The target was a lysozyme from Pseudomonadota.

Target sequence: MSESIRIATPLTKLSEGLRLRSYVCPAGKLTIGYGHTGYDVTPGLTITQERADALLEADLAKALAGVRKYVHVPLTAQQEAALVDFVFNLGAERLRTSTLLRLLNSGNYASVSTQLPRWVYGEVNGKAKRLPGLIVRRRANVAMWETRS

Starting minibinder: DDDDDDDEEREARRAALTLARAFLSALRAVEEAADDDDDFTEDDEERFEEKIRAARKLIRDLRRQLR

In silico complex, binder last:
Amino acid sequence: MSESIRIATPLTKLSEGLRLRSYVCPAGKLTIGYGHTGYDVTPGLTITQERADALLEADLAKALAGVRKYVHVPLTAQQEAALVDFVFNLGAERLRTSTLLRLLNSGNYASVSTQLPRWVYGEVNGKAKRLPGLIVRRRANVAMWETRS
Amino acid sequence: DDDDDDDEEREARRAALTLARAFLSALRAVEEAADDDDDFTEDDEERFEEKIRAARKLIRDLRRQLR
């Protein structure tokens, strides 16, 4: 397991919470485990804790692959973990097109702490709304980014 | 080599502890501010309470592991 995945895992677990039975998330997607979605999630599905952990590790590995694909400057394990959680939550496409990534790839590491707090909106009834859970999560991403190794 | 892995594991736990504390602090701050925020729903309250309990448990567990 990558060090950055190990570091990200507790934040992602806290932020996503755990459900061992599938449910419909606010975005209308069938969801199970720690925020896992996909065609493998069916109504009434139940899983074990061990399966939830395995799904999370696989989903974090996909997020890490996204981070490493687009970030072209060196990162500490802590910095990488912060972006892994960010990509897990928001997707690699949002990272790819972000001002955050452009500034980071130009060598402006400090800007990441000011860019992360912008990512606090979700869609509610067709309108962008600041979500309290995202505000909390972005603050944790900043704390992780700023942790000295 | 084994010493290096142990050091990395302890450092990961210290980072997780710092993060869990920041997460807990942020939960409390946002919840406290929610008195005037119509957007803070009953579902948000329940989810925040669950996360506070989880963060407190994780902090205790990490402190024990780092002793």

All structures and outcomes here are model predictions, and none has been checked by experiment.

The first variant, F48V, was predicted to bind much worse than the starting design. Phe48, in the binder's second helix, had rested against the target's Pro132, Gly133 and Val136, whereas valine made no lasting contact. Glycine leaves the backbone exposed for a flat ring to lie on, and valine was probably too short to reach that surface.

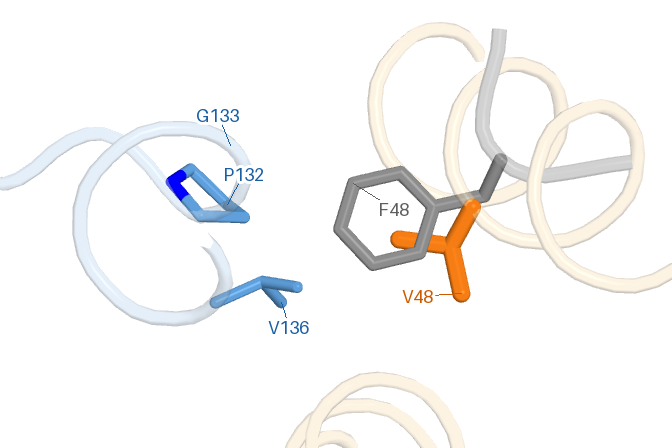
F48V near the target's Pro132, Gly133 and Val136, with the old side chain gray, the new one orange and target residues blue. Dashes in these pictures mark polar contacts in a single prediction; the discussion ignores those that don't recur across predictions.

F40W+E50D came out behind in the prediction. In the binder's loop, Trp40 lay against the target's Pro132 just as Phe40 had, so the larger ring found no new partner. Position 50, in the second helix, had no stable target contact with either acid. These contacts did not explain the loss.

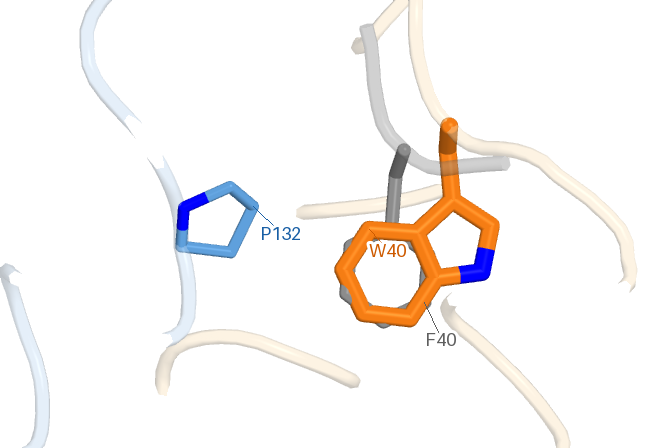
F40W beside the target's Pro132.

V30I+E50S gave a large predicted loss. Val30, in the binder's first helix, had touched the target's Pro132 and Val136. Isoleucine kept Val136 but traded Pro132 for Ile135, while Ser50 stayed clear of the target. The shifted packing may have mattered, as may serine's weaker tendency to form a helix, but the two mutations could not be separated.

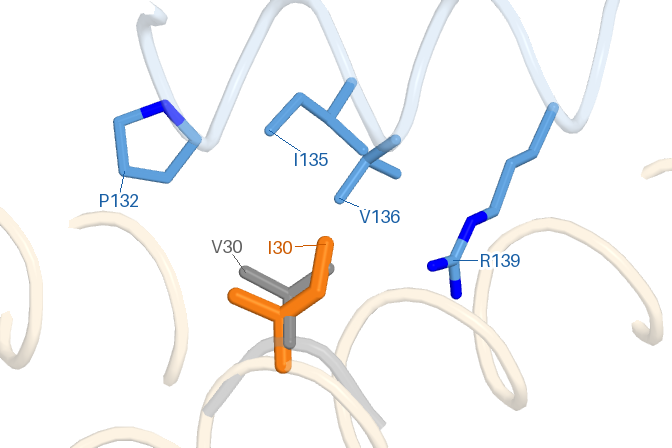
V30I with the target's Pro132, Ile135, Val136 and Arg139.

T18I left predicted binding about the same and was not kept. Threonine and isoleucine at this first-helix position both only grazed the target's Thr147, so the more hydrophobic side chain apparently had little to bury itself against.

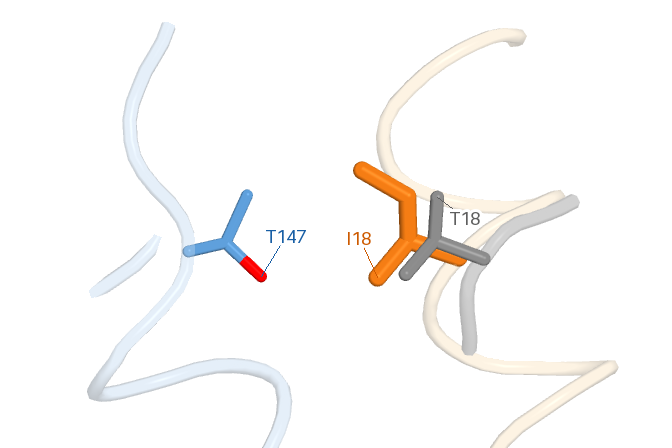
T18I next to the target's Thr147.

A55P was predicted to impair binding severely. Ala55, in the binder's second helix, had only brushed the target's Leu14, and with proline there the complex could no longer be modelled with confidence. Proline lacks the backbone NH needed for helical hydrogen bonding, so a distorted helix was the likely cause.

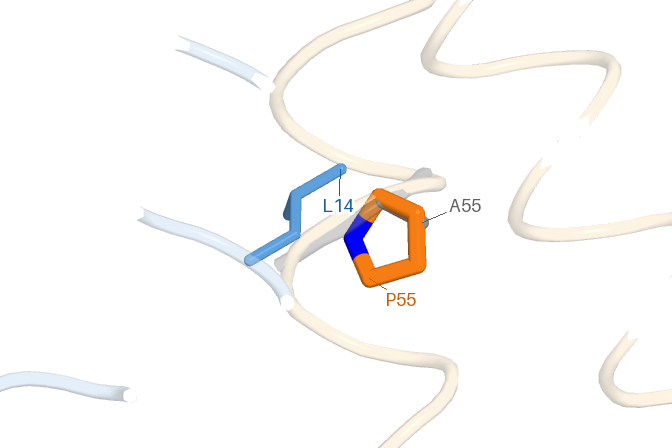
A55P near the target's Leu14.

L19K was predicted to bind worse. Leu19, in the binder's first helix, had sat against the target's Leu11, Ala140 and Met144. Lysine retained only Met144 from that group and formed hydrogen bonds to the target's Gln78 and Thr147, while the binder's Ala26 lost touch with the target's Arg139. The new bonds presumably did not repay the cost of bringing a charge to a hydrophobic patch.

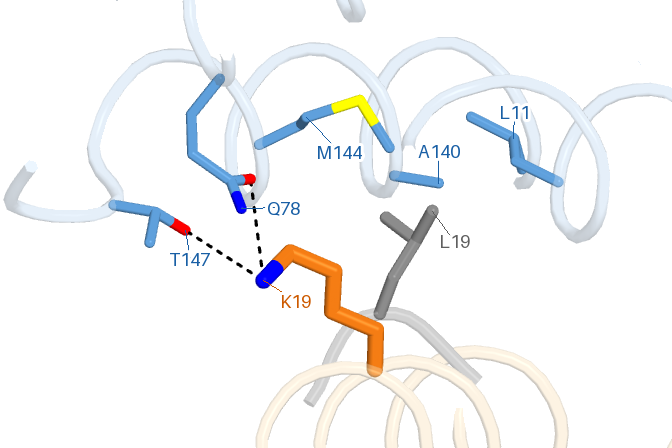
L19K with the target's Leu11, Gln78, Ala140, Met144 and Thr147.

E50D alone made no real difference to the prediction and was dropped. Neither acid held a contact with the target. This pointed to the tryptophan as the likelier source of the loss in F40W+E50D.

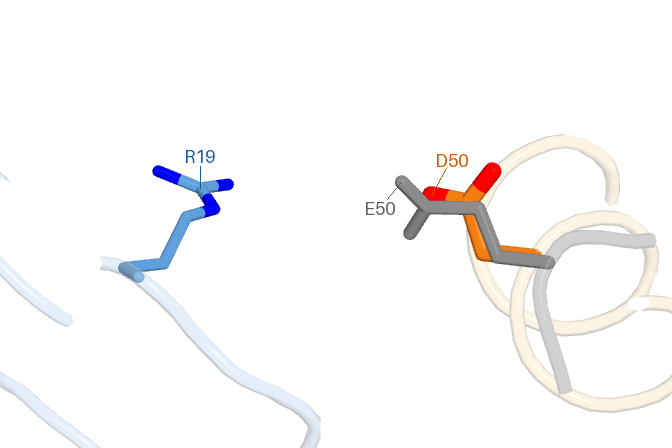
E50D with the target's Arg19.

A15V was predicted to improve binding, and it became the working design. Ala15, in the binder's first helix, had barely reached the target's Gln78, whereas valine settled against the target's Thr147. The binder's Leu19 also picked up the target's Ala143, and its Val30 picked up Ile135. The extra methyl groups seem to have filled space that alanine left open.

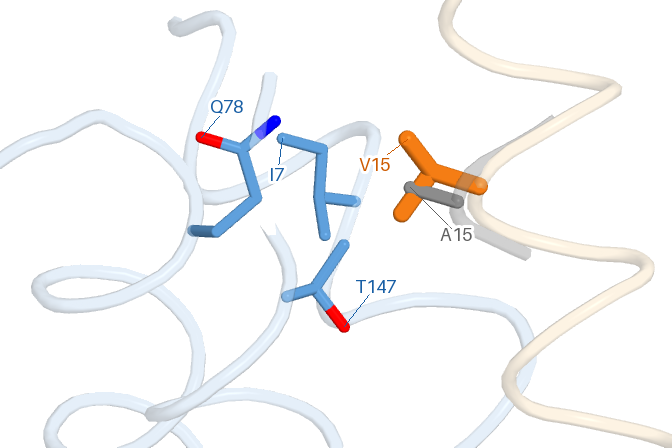
A15V among the target's Ile7, Gln78 and Thr147.

F48V, now made on top of A15V, again came out far behind in the prediction. Valine merely skimmed the target's Pro132, where the ring had covered Pro132, Gly133 and Val136. The binder's Val30 and Lys51 also lost their packing against the target's Ile135 and Ser15, respectively. The target's Lys129 gained a hydrogen bond from the backbone of the binder's Asp39 and a salt bridge with its Asp44, but these evidently could not compensate.

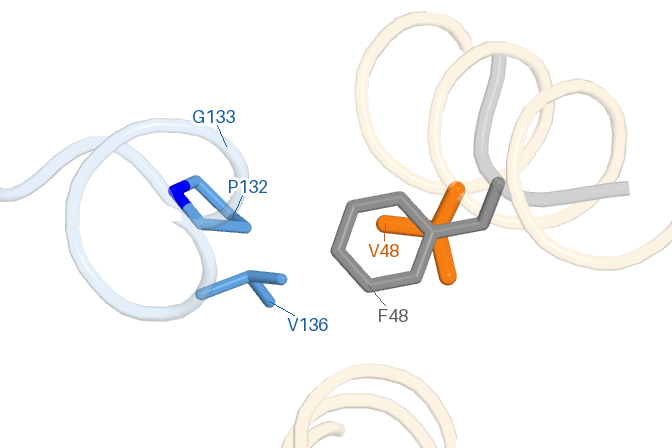
F48V in the A15V background, facing the target's Pro132, Gly133 and Val136.

A22I+F48H produced a large predicted loss. In the binder's first helix, Ile22 made firm contact with the target's Ala143, which alanine had hardly touched. His48, however, held none of the contacts of Phe48. Given the valine results, position 48 was the main suspect, suggesting that a smaller, more polar ring could not stand in for phenylalanine.

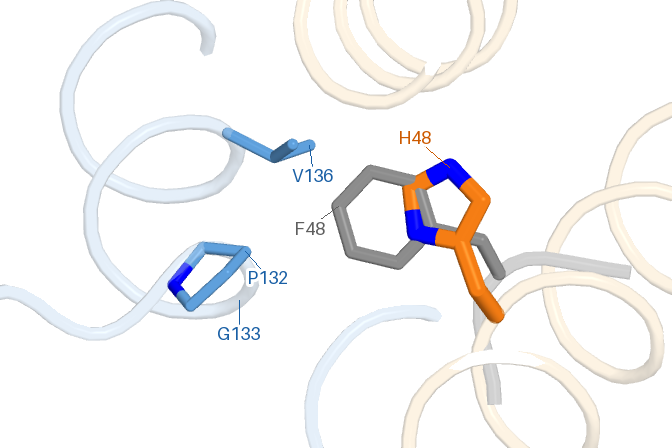
F48H with the target's Pro132, Gly133 and Val136.

F40I+L58Y was predicted to bind worse than the working design. The binder's Ile40 still touched the target's Pro132, though without an aromatic face to stack on the proline. In the second helix, Leu58 had leaned on the target's Leu14, and tyrosine lay against Pro10 instead. Either change could have loosened the fit.

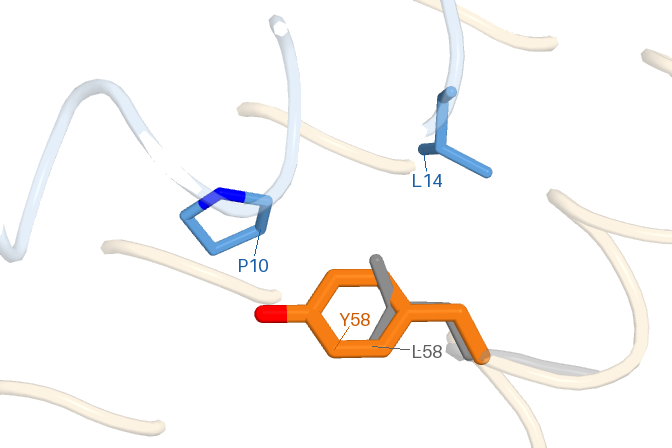
L58Y near the target's Pro10 and Leu14.

T18I+L19A came out ahead in the prediction and joined A15V in the working design. Ile18 only brushed the target's Ala143 and Thr147, while Ala19 kept the target's Met144 and gave up the contact that leucine had with Ala143. Along the same binder helix, Glu8 now touched the target's Glu3, Val15 reached Gln78, and Arg14 formed a hydrogen bond to the backbone of Arg148.

A smaller side chain at 19 may have let the helix settle more closely, which would also fit the poor result with the long, charged lysine. T18I had been neutral earlier, but that was before A15V, so the gain could not be firmly assigned to L19A.

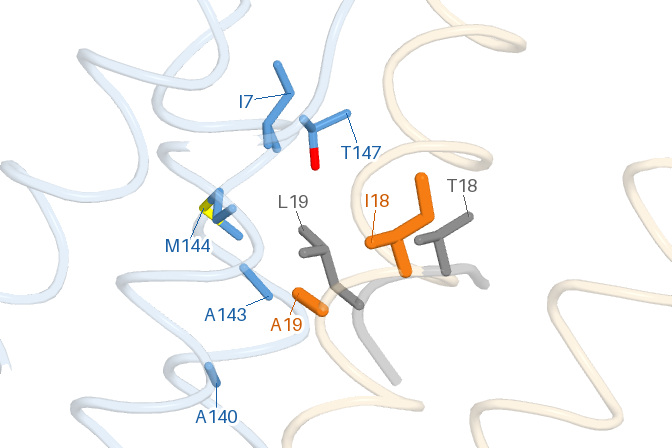
T18I+L19A with the target's Ile7, Ala140, Ala143, Met144 and Thr147.

I18G+F23E was predicted to impair binding heavily. Phe23, in the binder's first helix, had been surrounded by the target's Leu11, Leu14, Ser15, Val136 and Ala140. Glutamate lost Leu11 and hydrogen bonded to Ser15, with its charge among nonpolar groups, which is usually costly. Gly18 lost the faint contacts of isoleucine and may also have weakened the helix.

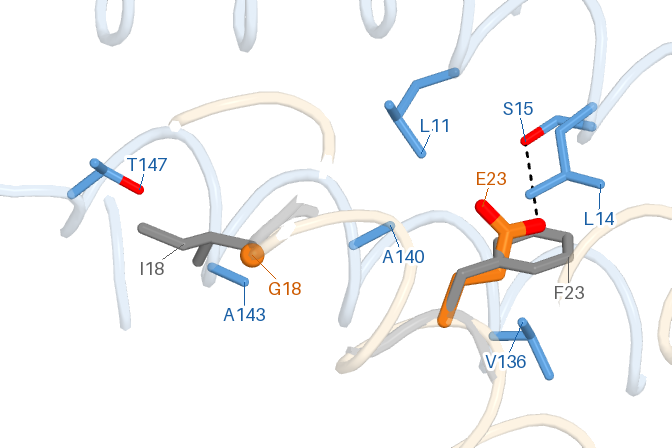
I18G+F23E with the target's Leu11, Leu14, Ser15, Val136, Ala140, Ala143 and Thr147.

E11D+V30Q scarcely changed predicted binding and was not carried forward. The binder's Glu11 had made only glancing contacts in the first helix, and aspartate made fewer. Gln30 kept the target's Pro132 and Val136 and added Ile135. The binder's Asp39 gained a salt bridge to the target's Lys129, while its Arg14 and Lys51 each lost a hydrogen bond to the target's backbone, so the effects may have cancelled. With a longer, polar residue tolerated at 30, size alone seemed a poor explanation for the V30I+E50S loss.

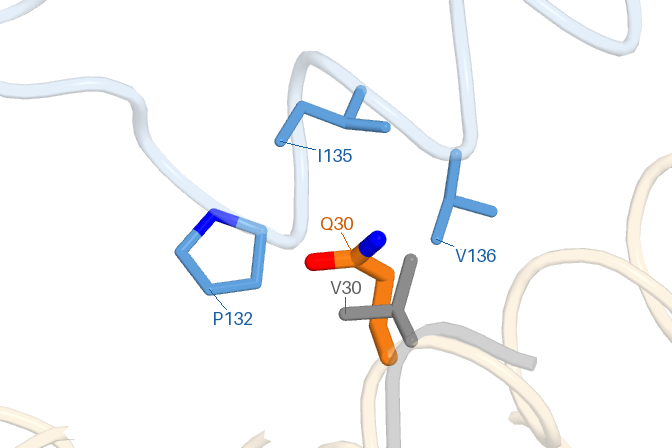
V30Q against the target's Pro132, Ile135 and Val136.

A54S+D61E was neutral in the prediction, and the working design stayed as it was. Both positions lay in the binder's second helix. Ser54 grazed the target's Leu14 as alanine had, and neither acid at 61 engaged the target, so these mild changes had little to disturb.

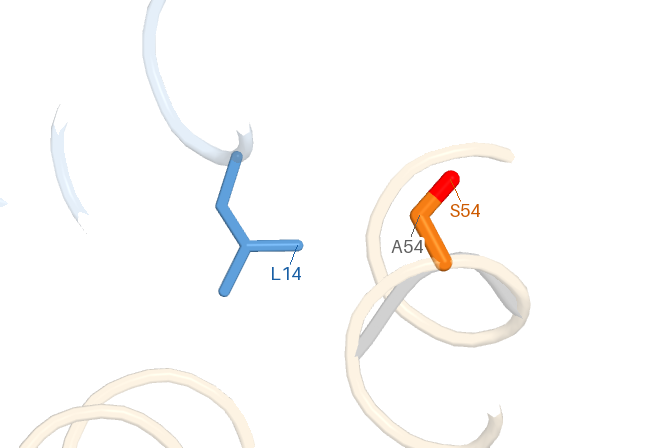
A54S beside the target's Leu14.

R47E came out level in the prediction and was also left out. This second-helix position had no lasting target contact with either charge. The binder's Lys51 lost its hydrogen bond to the backbone of the target's Leu14, apparently at little cost.

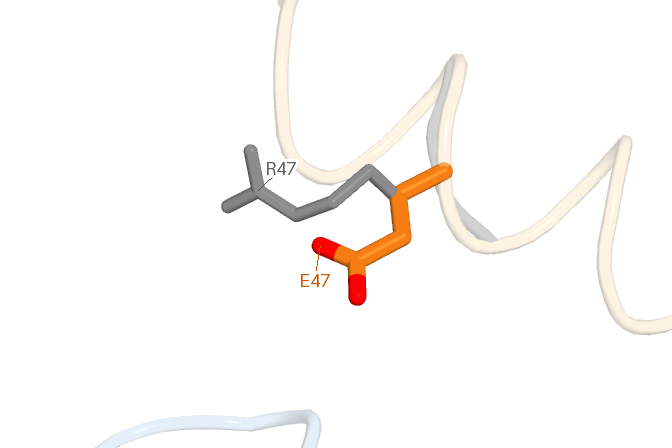
R47E, with no target residue near enough to be drawn.

R14Y+F23I was predicted to bind far worse. The binder's Tyr14 only skimmed the target's Thr147 and Arg148, without the hydrogen bond that arginine had made. Ile23 kept the target's Leu11, Leu14 and Ala140 but no longer reached Ser15 or Val136. Since the Arg14 bond had vanished in E11D+V30Q without a net penalty, the likelier problem was that isoleucine, though hydrophobic, could not span the site as the ring did.

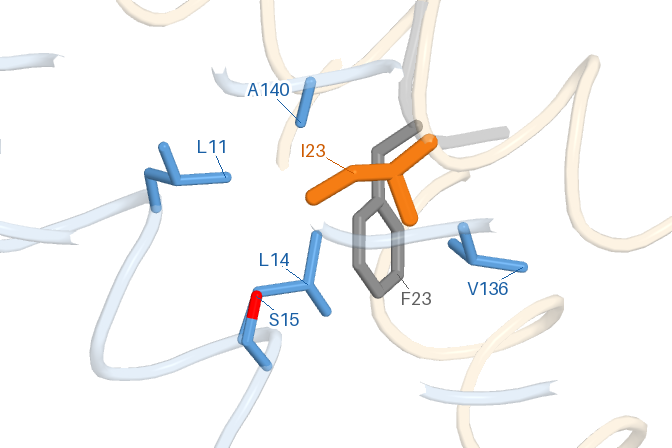
F23I among the target's Leu11, Leu14, Ser15, Val136 and Ala140.

E11D+F23Q showed a large predicted loss. Like glutamate before it, the binder's Gln23 hydrogen bonded to the target's Ser15 and kept Leu14, Val136 and Ala140, but lost Leu11. Asp11 had no lasting contact, and the binder's Glu8, Arg14 and Ala16 lost contacts too. E11D had been tolerated alongside V30Q, so glutamine was the probable cause, implying that even an uncharged polar group suited this site poorly.

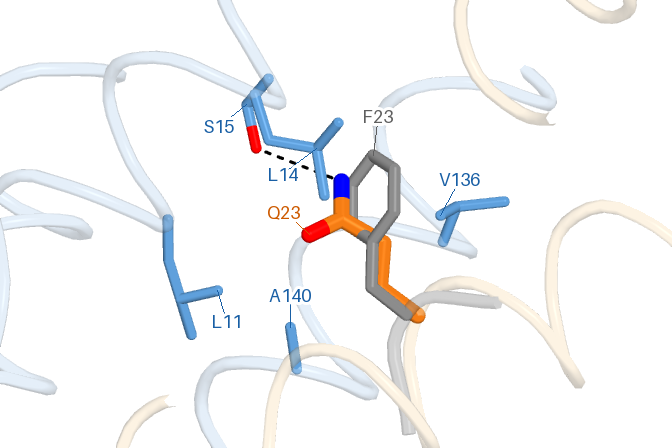
F23Q with the target's Leu11, Leu14, Ser15, Val136 and Ala140.

A12Q+V15T fell behind in the prediction. In the binder's first helix, Gln12 kept alanine's contacts with the target's Arg6 and Ile7 and added Glu3. Thr15 touched the target's Ile7, Gln78 and Thr147, just as valine had. The binder's Arg14 lost its hydrogen bond, and its Ala16 came off the target's Pro10. Glutamine may have crowded the helix, or threonine's hydroxyl may have been a poor substitute for a methyl group.

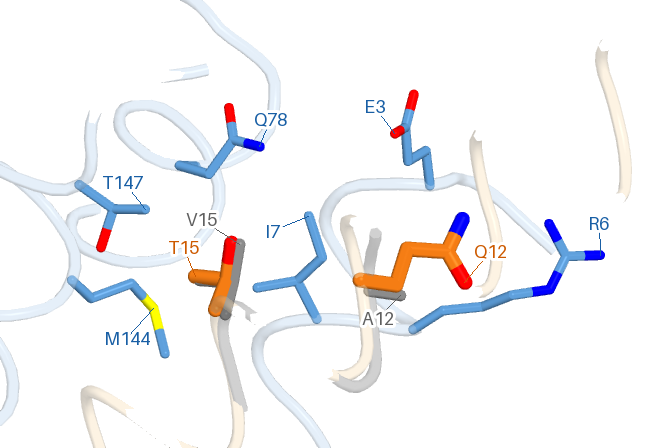
A12Q+V15T with the target's Glu3, Arg6, Ile7, Gln78, Met144 and Thr147.

The best design overall therefore carried A15V+T18I+L19A. It was predicted to bind much better than the starting design, and its interface was modelled with confidence.

Final minibinder: DDDDDDDEEREARRVALIAARAFLSALRAVEEAADDDDDFTEDDEERFEEKIRAARKLIRDLRRQLR

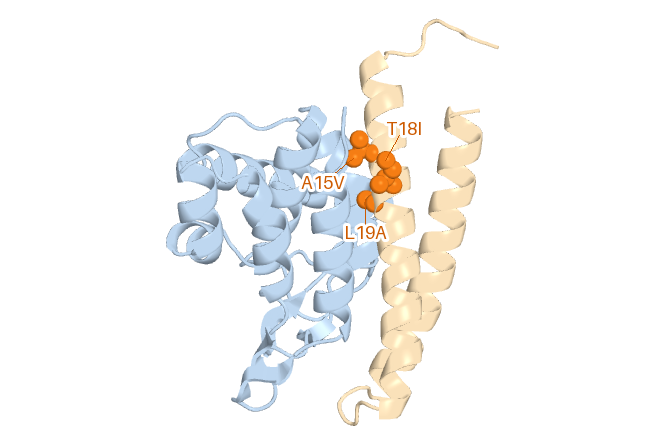
The final complex, with the target pale blue, the binder pale orange and the side chains that differ from the start as orange spheres.

For this target, the predictions favored a mainly hydrophobic interface anchored by two binder phenylalanines. Phe23 spanned the target's Leu11, Leu14, Ser15, Val136 and Ala140, while Phe48 covered Pro132, Gly133 and Val136. Every variant that replaced either ring showed a large predicted loss, although only F48V was tried alone. Around them, the binder's Ala26, Leu27 and Val30 also rested on the target's Val136, and Phe40 on Pro132. Neither variant that replaced Phe40 matched the working design in the prediction.

Earlier in the binder's first helix, the predictions favored compact, nonpolar side chains: valine at 15 against the target's Ile7, Gln78 and Thr147, and alanine at 19, paired with Ile18, against Met144. Binder positions 47, 50, 54 and 61 had little or no target contact and tolerated E50D, R47E and A54S+D61E. The changes to avoid, going by the predictions, were shrinking either anchor ring, putting proline into the second helix at 55, and placing lysine at 19 or a polar side chain at 23, even when it gained a hydrogen bond.